# Fitting a minibinder to ribulose-phosphate 3-epimerase

How can a small protein grip a surface made of both loops and helices, where greasy side chains lie beside charged ones? Covering nonpolar atoms is generally favorable, but stripping water from a charge has a cost. This is the problem posed by a site on ribulose-phosphate 3-epimerase from Escherichia coli O6:H1.

Target sequence: MKQYLIAPSILSADFARLGEDTAKALAAGADVVHFDVMDNHYVPNLTIGPMVLKSLRNYGITAPIDVHLMVKPVDRIVPDFAAAGASIITFHPEASEHVDRTLQLIKENGCKAGLVFNPATPLSYLDYVMDKLDVILLMSVNPGFGGQSFIPQTLDKLREVRRRIDESGFDIRLEVDGGVKVNNIGEIAAAGADMFVAGSAIFDQPDYKKVIDEMRSELAKVSHE

Starting binder, 63 residues: MRRLTAEEQEVLDDFAAAYGEFPSAREVIRRFRAGELDLWDLRTYNFLMAQGVRDLSPFLAAR

Predicted starting complex, target first:
């Protein structure tokens, strides 16, 4: 089991050759495909749905696909993403009237389940559901808005969530999305993250293997402090 | 052909105006009017074409 997972966000990939570009990132050493779903209701932008995910599976992508639902309502689209081949489904607790039931629905459809926290979303949403979580995703930017840098207060939130995960005894990935780059990934890992979403930081590079190797090198510097 | 809501008609008209000369887009229009695609599907195809995709066949086959 790898200590650190790199999850390229295919929203930054070349959609004209999406299967090829996704496979190239995985061959370069990435672990998970990150799949951002925006409905132009929960966030002020619109992206991709289940048919794009299915096209990746039809192309032959066998790696885990981590679906980040930025949608409201949540429940009705969950079976569609599961049937399309999602491995992990995460959602924003503010988008569900019944968070416990939504987590159960995801798991009943054969997927790992997780919750997503916007920069200002309180961690109290974790209080009674830790036993149902496979992933906790902390956003280091506000979703659906462009031109954002990593929010430094996210490091303190990562430390607190890592403490809660460790004390819980449950096997939960701590994922971070927004502004992750070679030059900050080590600091983010030191704060407790173990799964890293990066979009343009990977796909805008001429050599995917080189940038992923550089990310791995920075992660390797994180001491057993 | 099914009756479209006002929203569905507006989205369809904008899609056709922007991309209706492309064969893949004409197939999307046909399927949408036939009730084979929902509004989310149409908006996804619009997004894909806005990203520069001109051959939607990999995505149409996945549907």

All structures and effects on binding here are a model's predictions, presumably reasonable guesses, and none is measured.

The binder's third helix lies across the target's Phe15, Leu46, Ile48 and Met51, while the loop after it reaches the target's Val52, Lys54 and Ser55. Each variant carries substitutions in the binder and is compared with the current lead, initially the starting design.

## The periphery and the terminal loop

What happens with S24T in the second helix and A50Q in the third?

Prediction: Computed binding goes up, and this variant becomes the current lead. Neither position makes steady contact with the target before or after, so the contacts do not explain the gain.

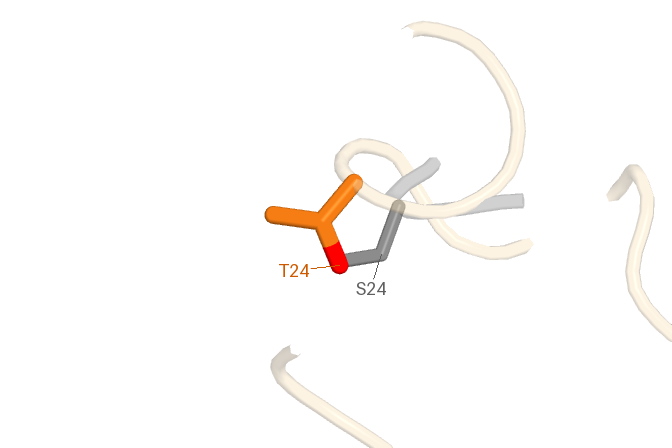
S24T, with no target residue near enough to draw; close-ups show old side chains in gray, new ones in orange and target residues in blue. Each close-up shows one of several predicted models, with close polar atoms joined by dashes; the text follows the consensus of the predictions, so the two can differ.

How do the larger loop side chains of F59W and A62V fare?

Prediction: The variant underperforms in silico and is set aside. The binder's Phe59 rests on the target's Val52 and Ser55, whereas Trp59 meets Met51 and Ser55. Ala62 lies against the target's Lys54 and Ser55, but Val62 only grazes Asn58. New contacts elsewhere, including a hydrogen bond from the binder's Thr44 to the target's Gly49 backbone, apparently do not compensate.

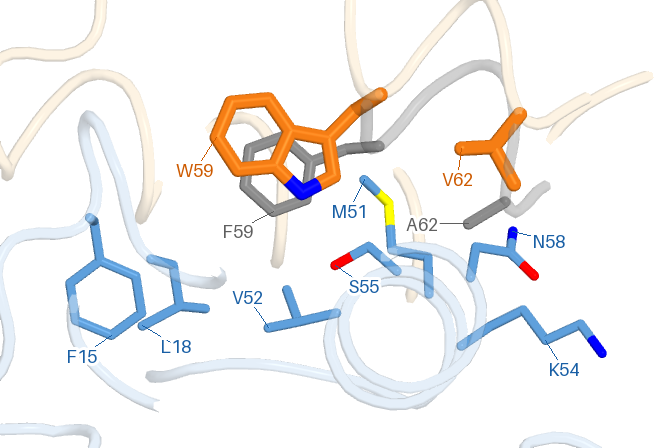
F59W and A62V beside target Met51, Val52, Lys54, Ser55 and Asn58.

What about D41E in the third helix, together with F59L?

Prediction: Computed binding goes down sharply, and the model cannot place the binder reliably. In the current lead, Asp41 merely brushes the target's Met51, while Phe59 covers its Val52 and Ser55. Losing that broad ring is a plausible cause, though the substitutions are not separated.

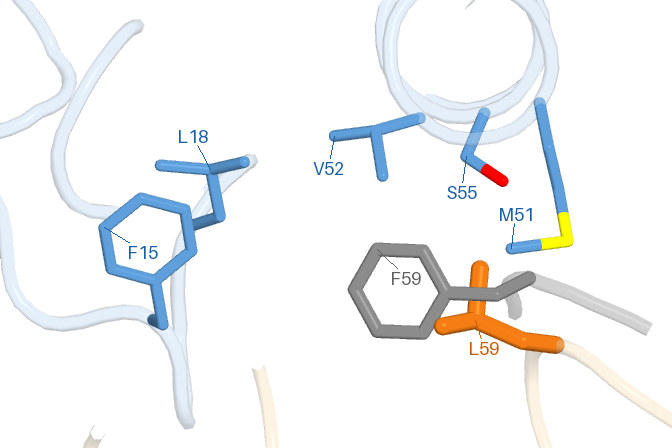
F59L near target Phe15, Met51, Val52 and Ser55.

## The third helix and its neighbors

What follows from placing lysines on the contact face with R43K and L48K?

Prediction: The variant underperforms badly in silico, with no dependable pose. The binder's Arg43 ordinarily leans on the target's Leu46, and Leu48 on its Phe15 and Val52. R43K preserves a charge, but L48K introduces one against nonpolar groups, probably the costlier change.

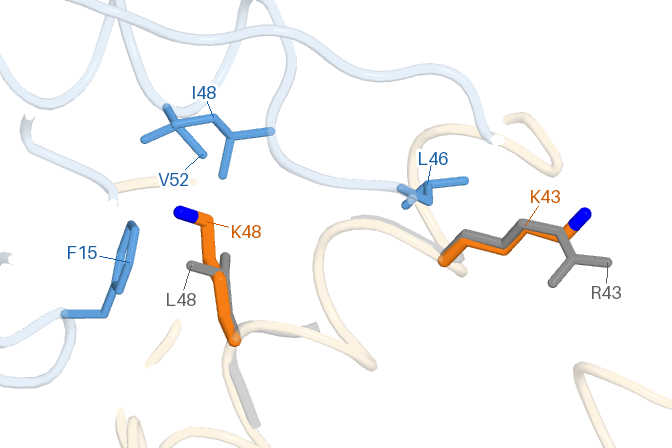
R43K and L48K, overlaid on the lead's pose, with target Phe15, Leu46, Ile48 and Val52.

How does P58H, in the following loop, compare?

Prediction: Computed binding goes down. The binder's Pro58 lightly touches the target's Ser55, and His58 has no steady partner. So faint a contact explains little; proline's ring may matter more by restraining the backbone just before Phe59.

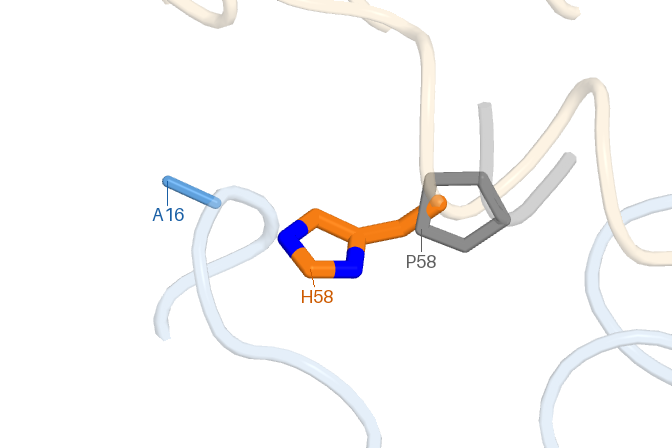
P58H near target Ala16.

What do R43K, T44S, F47M and L48R do together?

Prediction: Computed binding goes down steeply, leaving the binder's position uncertain. All four alter contact residues: Arg43 meets the target's Leu46, Thr44 its Met51, Phe47 its Phe15 and Ile48, and Leu48 its Phe15 and Val52. Removing a methyl group and a ring while adding charge likely spoils the hydrophobic fit, although no single substitution can be blamed.

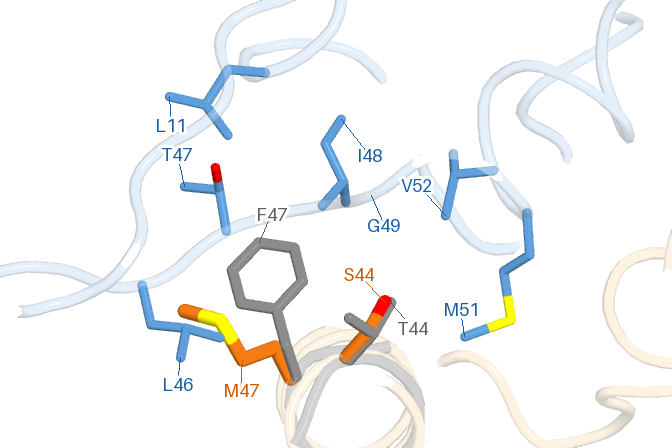
F47M and T44S, overlaid on the lead's pose, with target Leu46, Thr47, Ile48 and Met51.

Where do N46V and Q51K leave the design?

Prediction: This variant outperforms the current lead in silico and replaces it. Binder position 46 has no steady target contact in either form. Lys51, like the glutamine before it, lies on the target's Phe15, perhaps using its methylene groups while its charged tip stays in water. These unchanged contacts do not reveal which substitution helps.

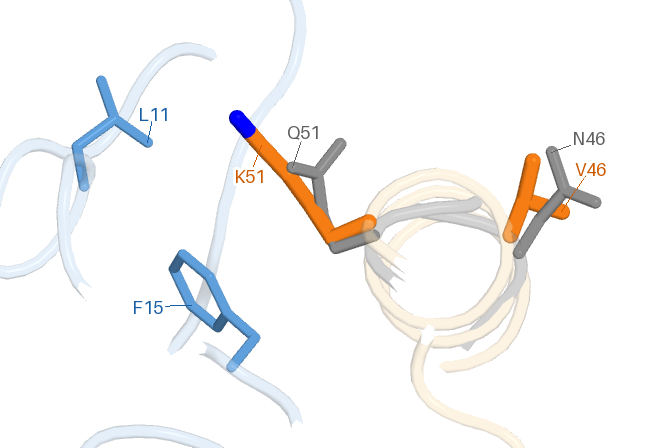
Q51K and N46V with target Leu11 and Phe15.

What is the effect of T44I alone?

Prediction: Computed binding goes up, and Ile44 is carried forward. In the outgoing lead, Thr44 touches the target's Met51; isoleucine reaches both Met51 and Ile48. Exchanging a hydroxyl for more hydrocarbon seems to suit these greasy neighbors, even though the binder's Trp40 loses contact with the target's Val37.

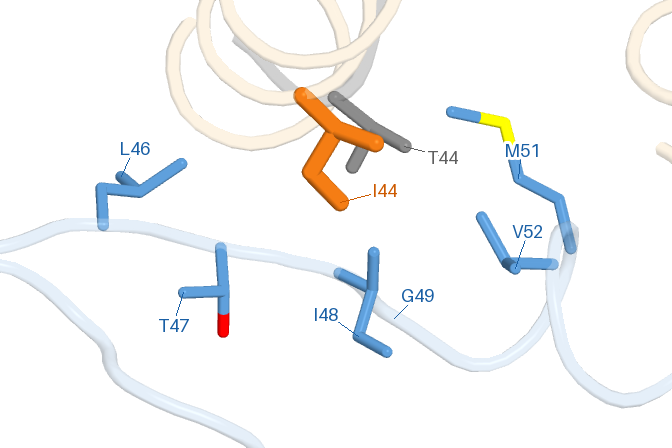
T44I among target Leu46, Ile48, Gly49, Met51 and Val52.

How does the same face respond to I44E and L48Q?

Prediction: The variant underperforms by a wide margin in silico, and no trustworthy complex emerges. The binder's Ile44 and Leu48 normally cover the target's Ile48, Met51, Phe15 and Val52. Those side chains offer a carboxylate or amide little to replace its hydrogen bonds with water, which probably explains the loss.

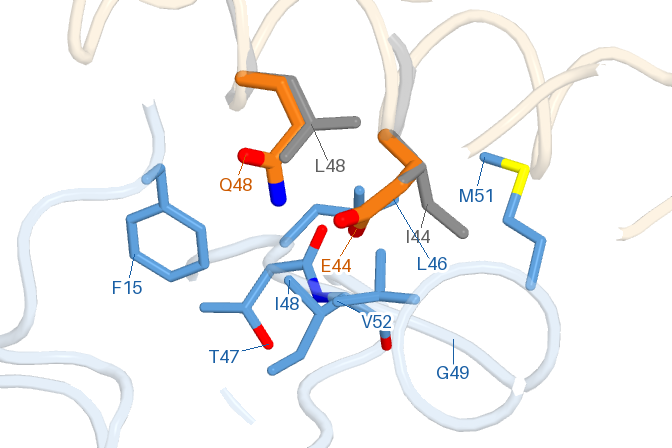
I44E and L48Q, overlaid on the lead's pose, with target Phe15, Ile48, Met51 and Val52.

## The chain's end and the flanking contacts

What comes of combining A17R, D38N, D41E and A62W?

Prediction: The variant outperforms the current lead in silico, and all four substitutions are kept. Ala62 touches the target's Met51, Lys54 and Ser55; Trp62 gives up Ser55 but extends to Pro50, Asp80, Ala83 and Ala84. The binder's Glu41 settles against the target's Met51, which Asp41 only skims. The binder's Trp40 also gains the target's Pro50, and Phe59 gains its Met51. Positions 17 and 38 remain without steady contacts.

The broad indole ring is an appealing explanation, but it is not isolated. Glu41's presence here also suggests that F59L drives the earlier D41E and F59L loss.

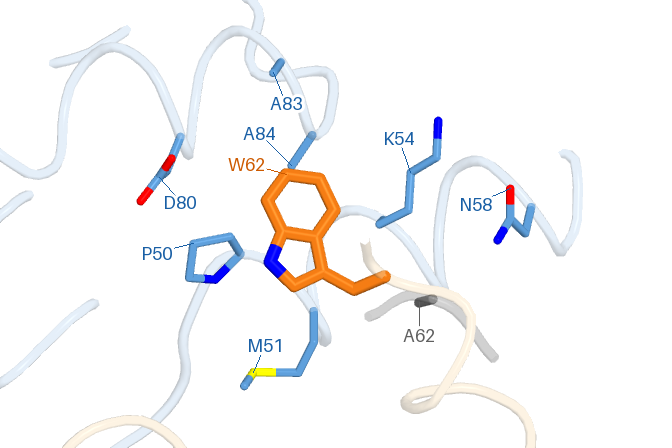
A62W with target Pro50, Met51, Lys54, Asp80, Ala83 and Ala84.

What happens when R43I is paired with F59W?

Prediction: Computed binding goes down heavily, and the model settles on no reliable arrangement. The current lead's Arg43 rests on the target's Leu46, and Phe59 on its Met51, Val52 and Ser55. Isoleucine may lack arginine's reach, or tryptophan may crowd the space that phenylalanine fills.

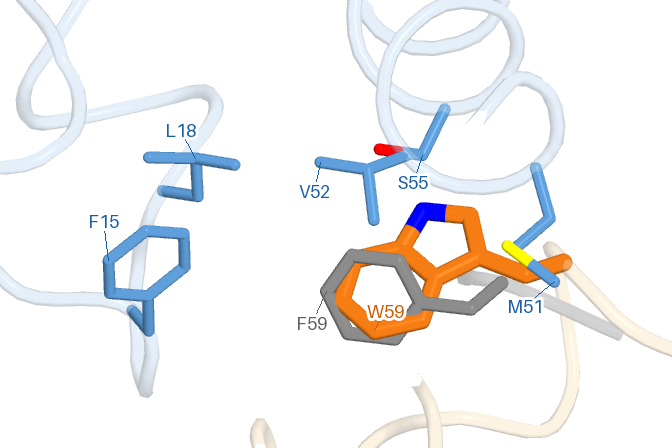
F59W, overlaid on the lead's pose, with target Phe15, Met51, Val52 and Ser55.

And when R43I accompanies W62I?

Prediction: The variant greatly underperforms in silico and adopts a different pose. Binder position 43 moves from the target's Leu46 to its Pro119 and Val141. Ile62 just grazes the target's Asn40, far from Trp62's patch around Pro50 and Ala84. Changing both flanks may remove what holds the original orientation.

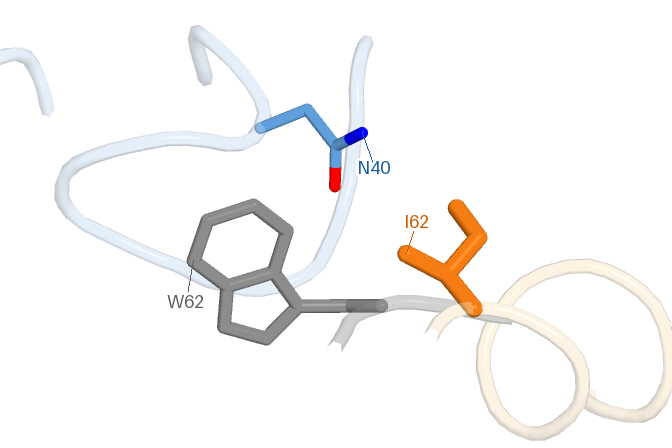
W62I near target Asn40, with the old binder overlaid on the new pose.

## Around the target's Phe15 and Ser55

How do F47I and K51R affect the design?

Prediction: Computed binding goes down markedly, with no credible placement. The binder's Phe47 normally spans the target's Phe15, Thr47 and Ile48, while Lys51 also touches Phe15. K51R retains a long, positive side chain, so the missing ring is the likelier cause: isoleucine is hydrophobic but shaped differently.

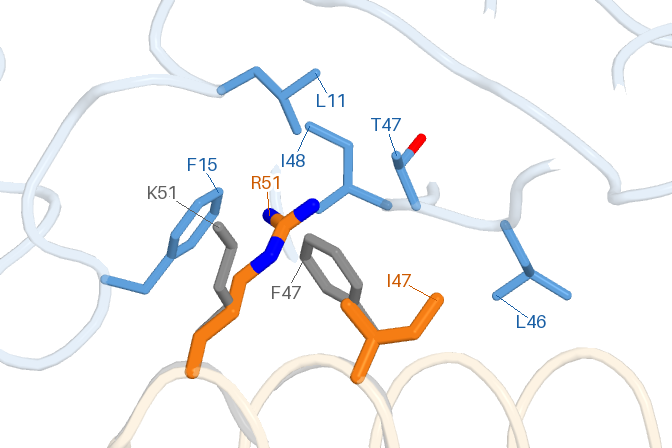
F47I and K51R, overlaid on the lead's pose, with target Phe15, Thr47 and Ile48.

What does P58K do by itself?

Prediction: It underperforms severely in silico, and the pose becomes unreliable. The binder's Pro58 offers only a glancing touch to the target's Ser55. As with histidine, the loss may reflect a less constrained loop.

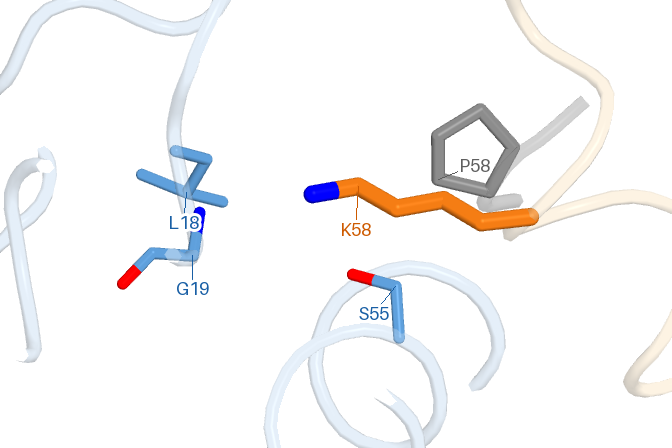
P58K, overlaid on the lead's pose, near target Leu18, Gly19 and Ser55.

What about P58I with F59A?

Prediction: Computed binding goes down sharply, without a convincing pose. The variant gives up both proline, beside the target's Ser55, and the ring covering its Met51, Val52 and Ser55. Alanine's methyl group is unlikely to fill that space, but replacing proline could be enough on its own.

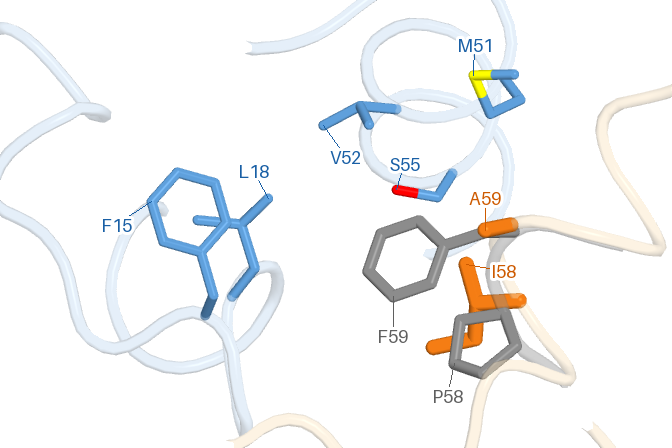
P58I and F59A, overlaid on the lead's pose, with target Met51, Val52 and Ser55.

How does the helix-to-loop junction take L48I, K51M, G52H and V53F?

Prediction: The variant falls far short in silico, underperforming with no well-defined complex. In the current lead, Leu48, Lys51 and Val53 surround the target's Phe15, and Gly52 brushes its Ala16. Altered branching, added bulk or the loss of a flexible glycine could each upset this arrangement.

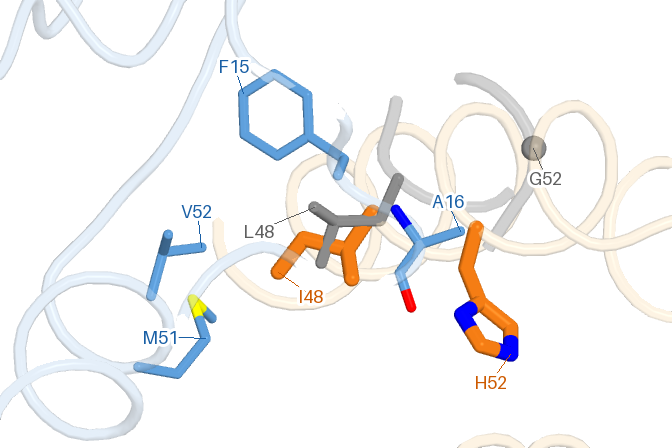
L48I and G52H, overlaid on the lead's pose, with target Phe15, Ala16, Met51 and Val52.

## What this target asks of a binder

The best design overall carries A17R, S24T, D38N, D41E, T44I, N46V, A50Q, Q51K and A62W. It far outperforms the starting binder in silico, with a confidently predicted interface.

Final sequence: MRRLTAEEQEVLDDFARAYGEFPTAREVIRRFRAGELNLWELRIYVFLMQKGVRDLSPFLAWR

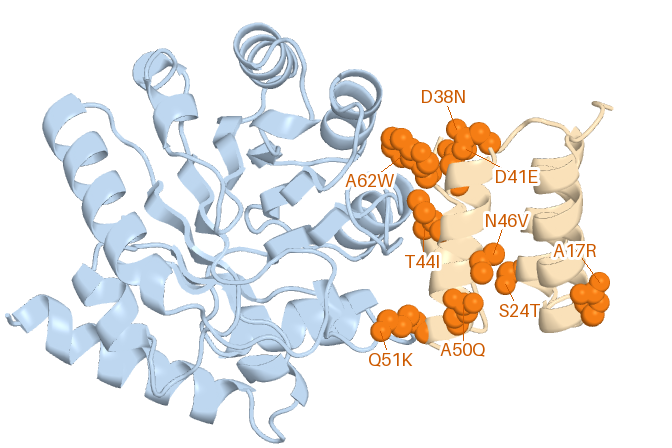
The final complex, with the target pale blue, the binder pale orange and side chains that differ from the start as orange spheres.

The predictions favor a hydrophobic helix face, with the binder's Ile44, Phe47 and Leu48 covering the target's Phe15, Ile48, Met51 and Val52. Ile44 has the most direct support, since it is tested alone. Around this center, the binder's Lys51 and Val53 border the target's Phe15, Glu41 and Tyr45 meet its Met51, and Trp40 and the long Arg43 reach its Leu46.

In the binder's loop, they favor proline at 58, phenylalanine at 59 and a broad tryptophan at 62, reaching toward the target's Pro50, Ala83 and Ala84. They disfavor replacing Pro58 and, on the evidence of combined substitutions, putting charge at 44, putting polar groups at 48, or replacing Arg43, Phe47 or Phe59. On this surface, a side chain's shape appears to matter alongside its greasiness.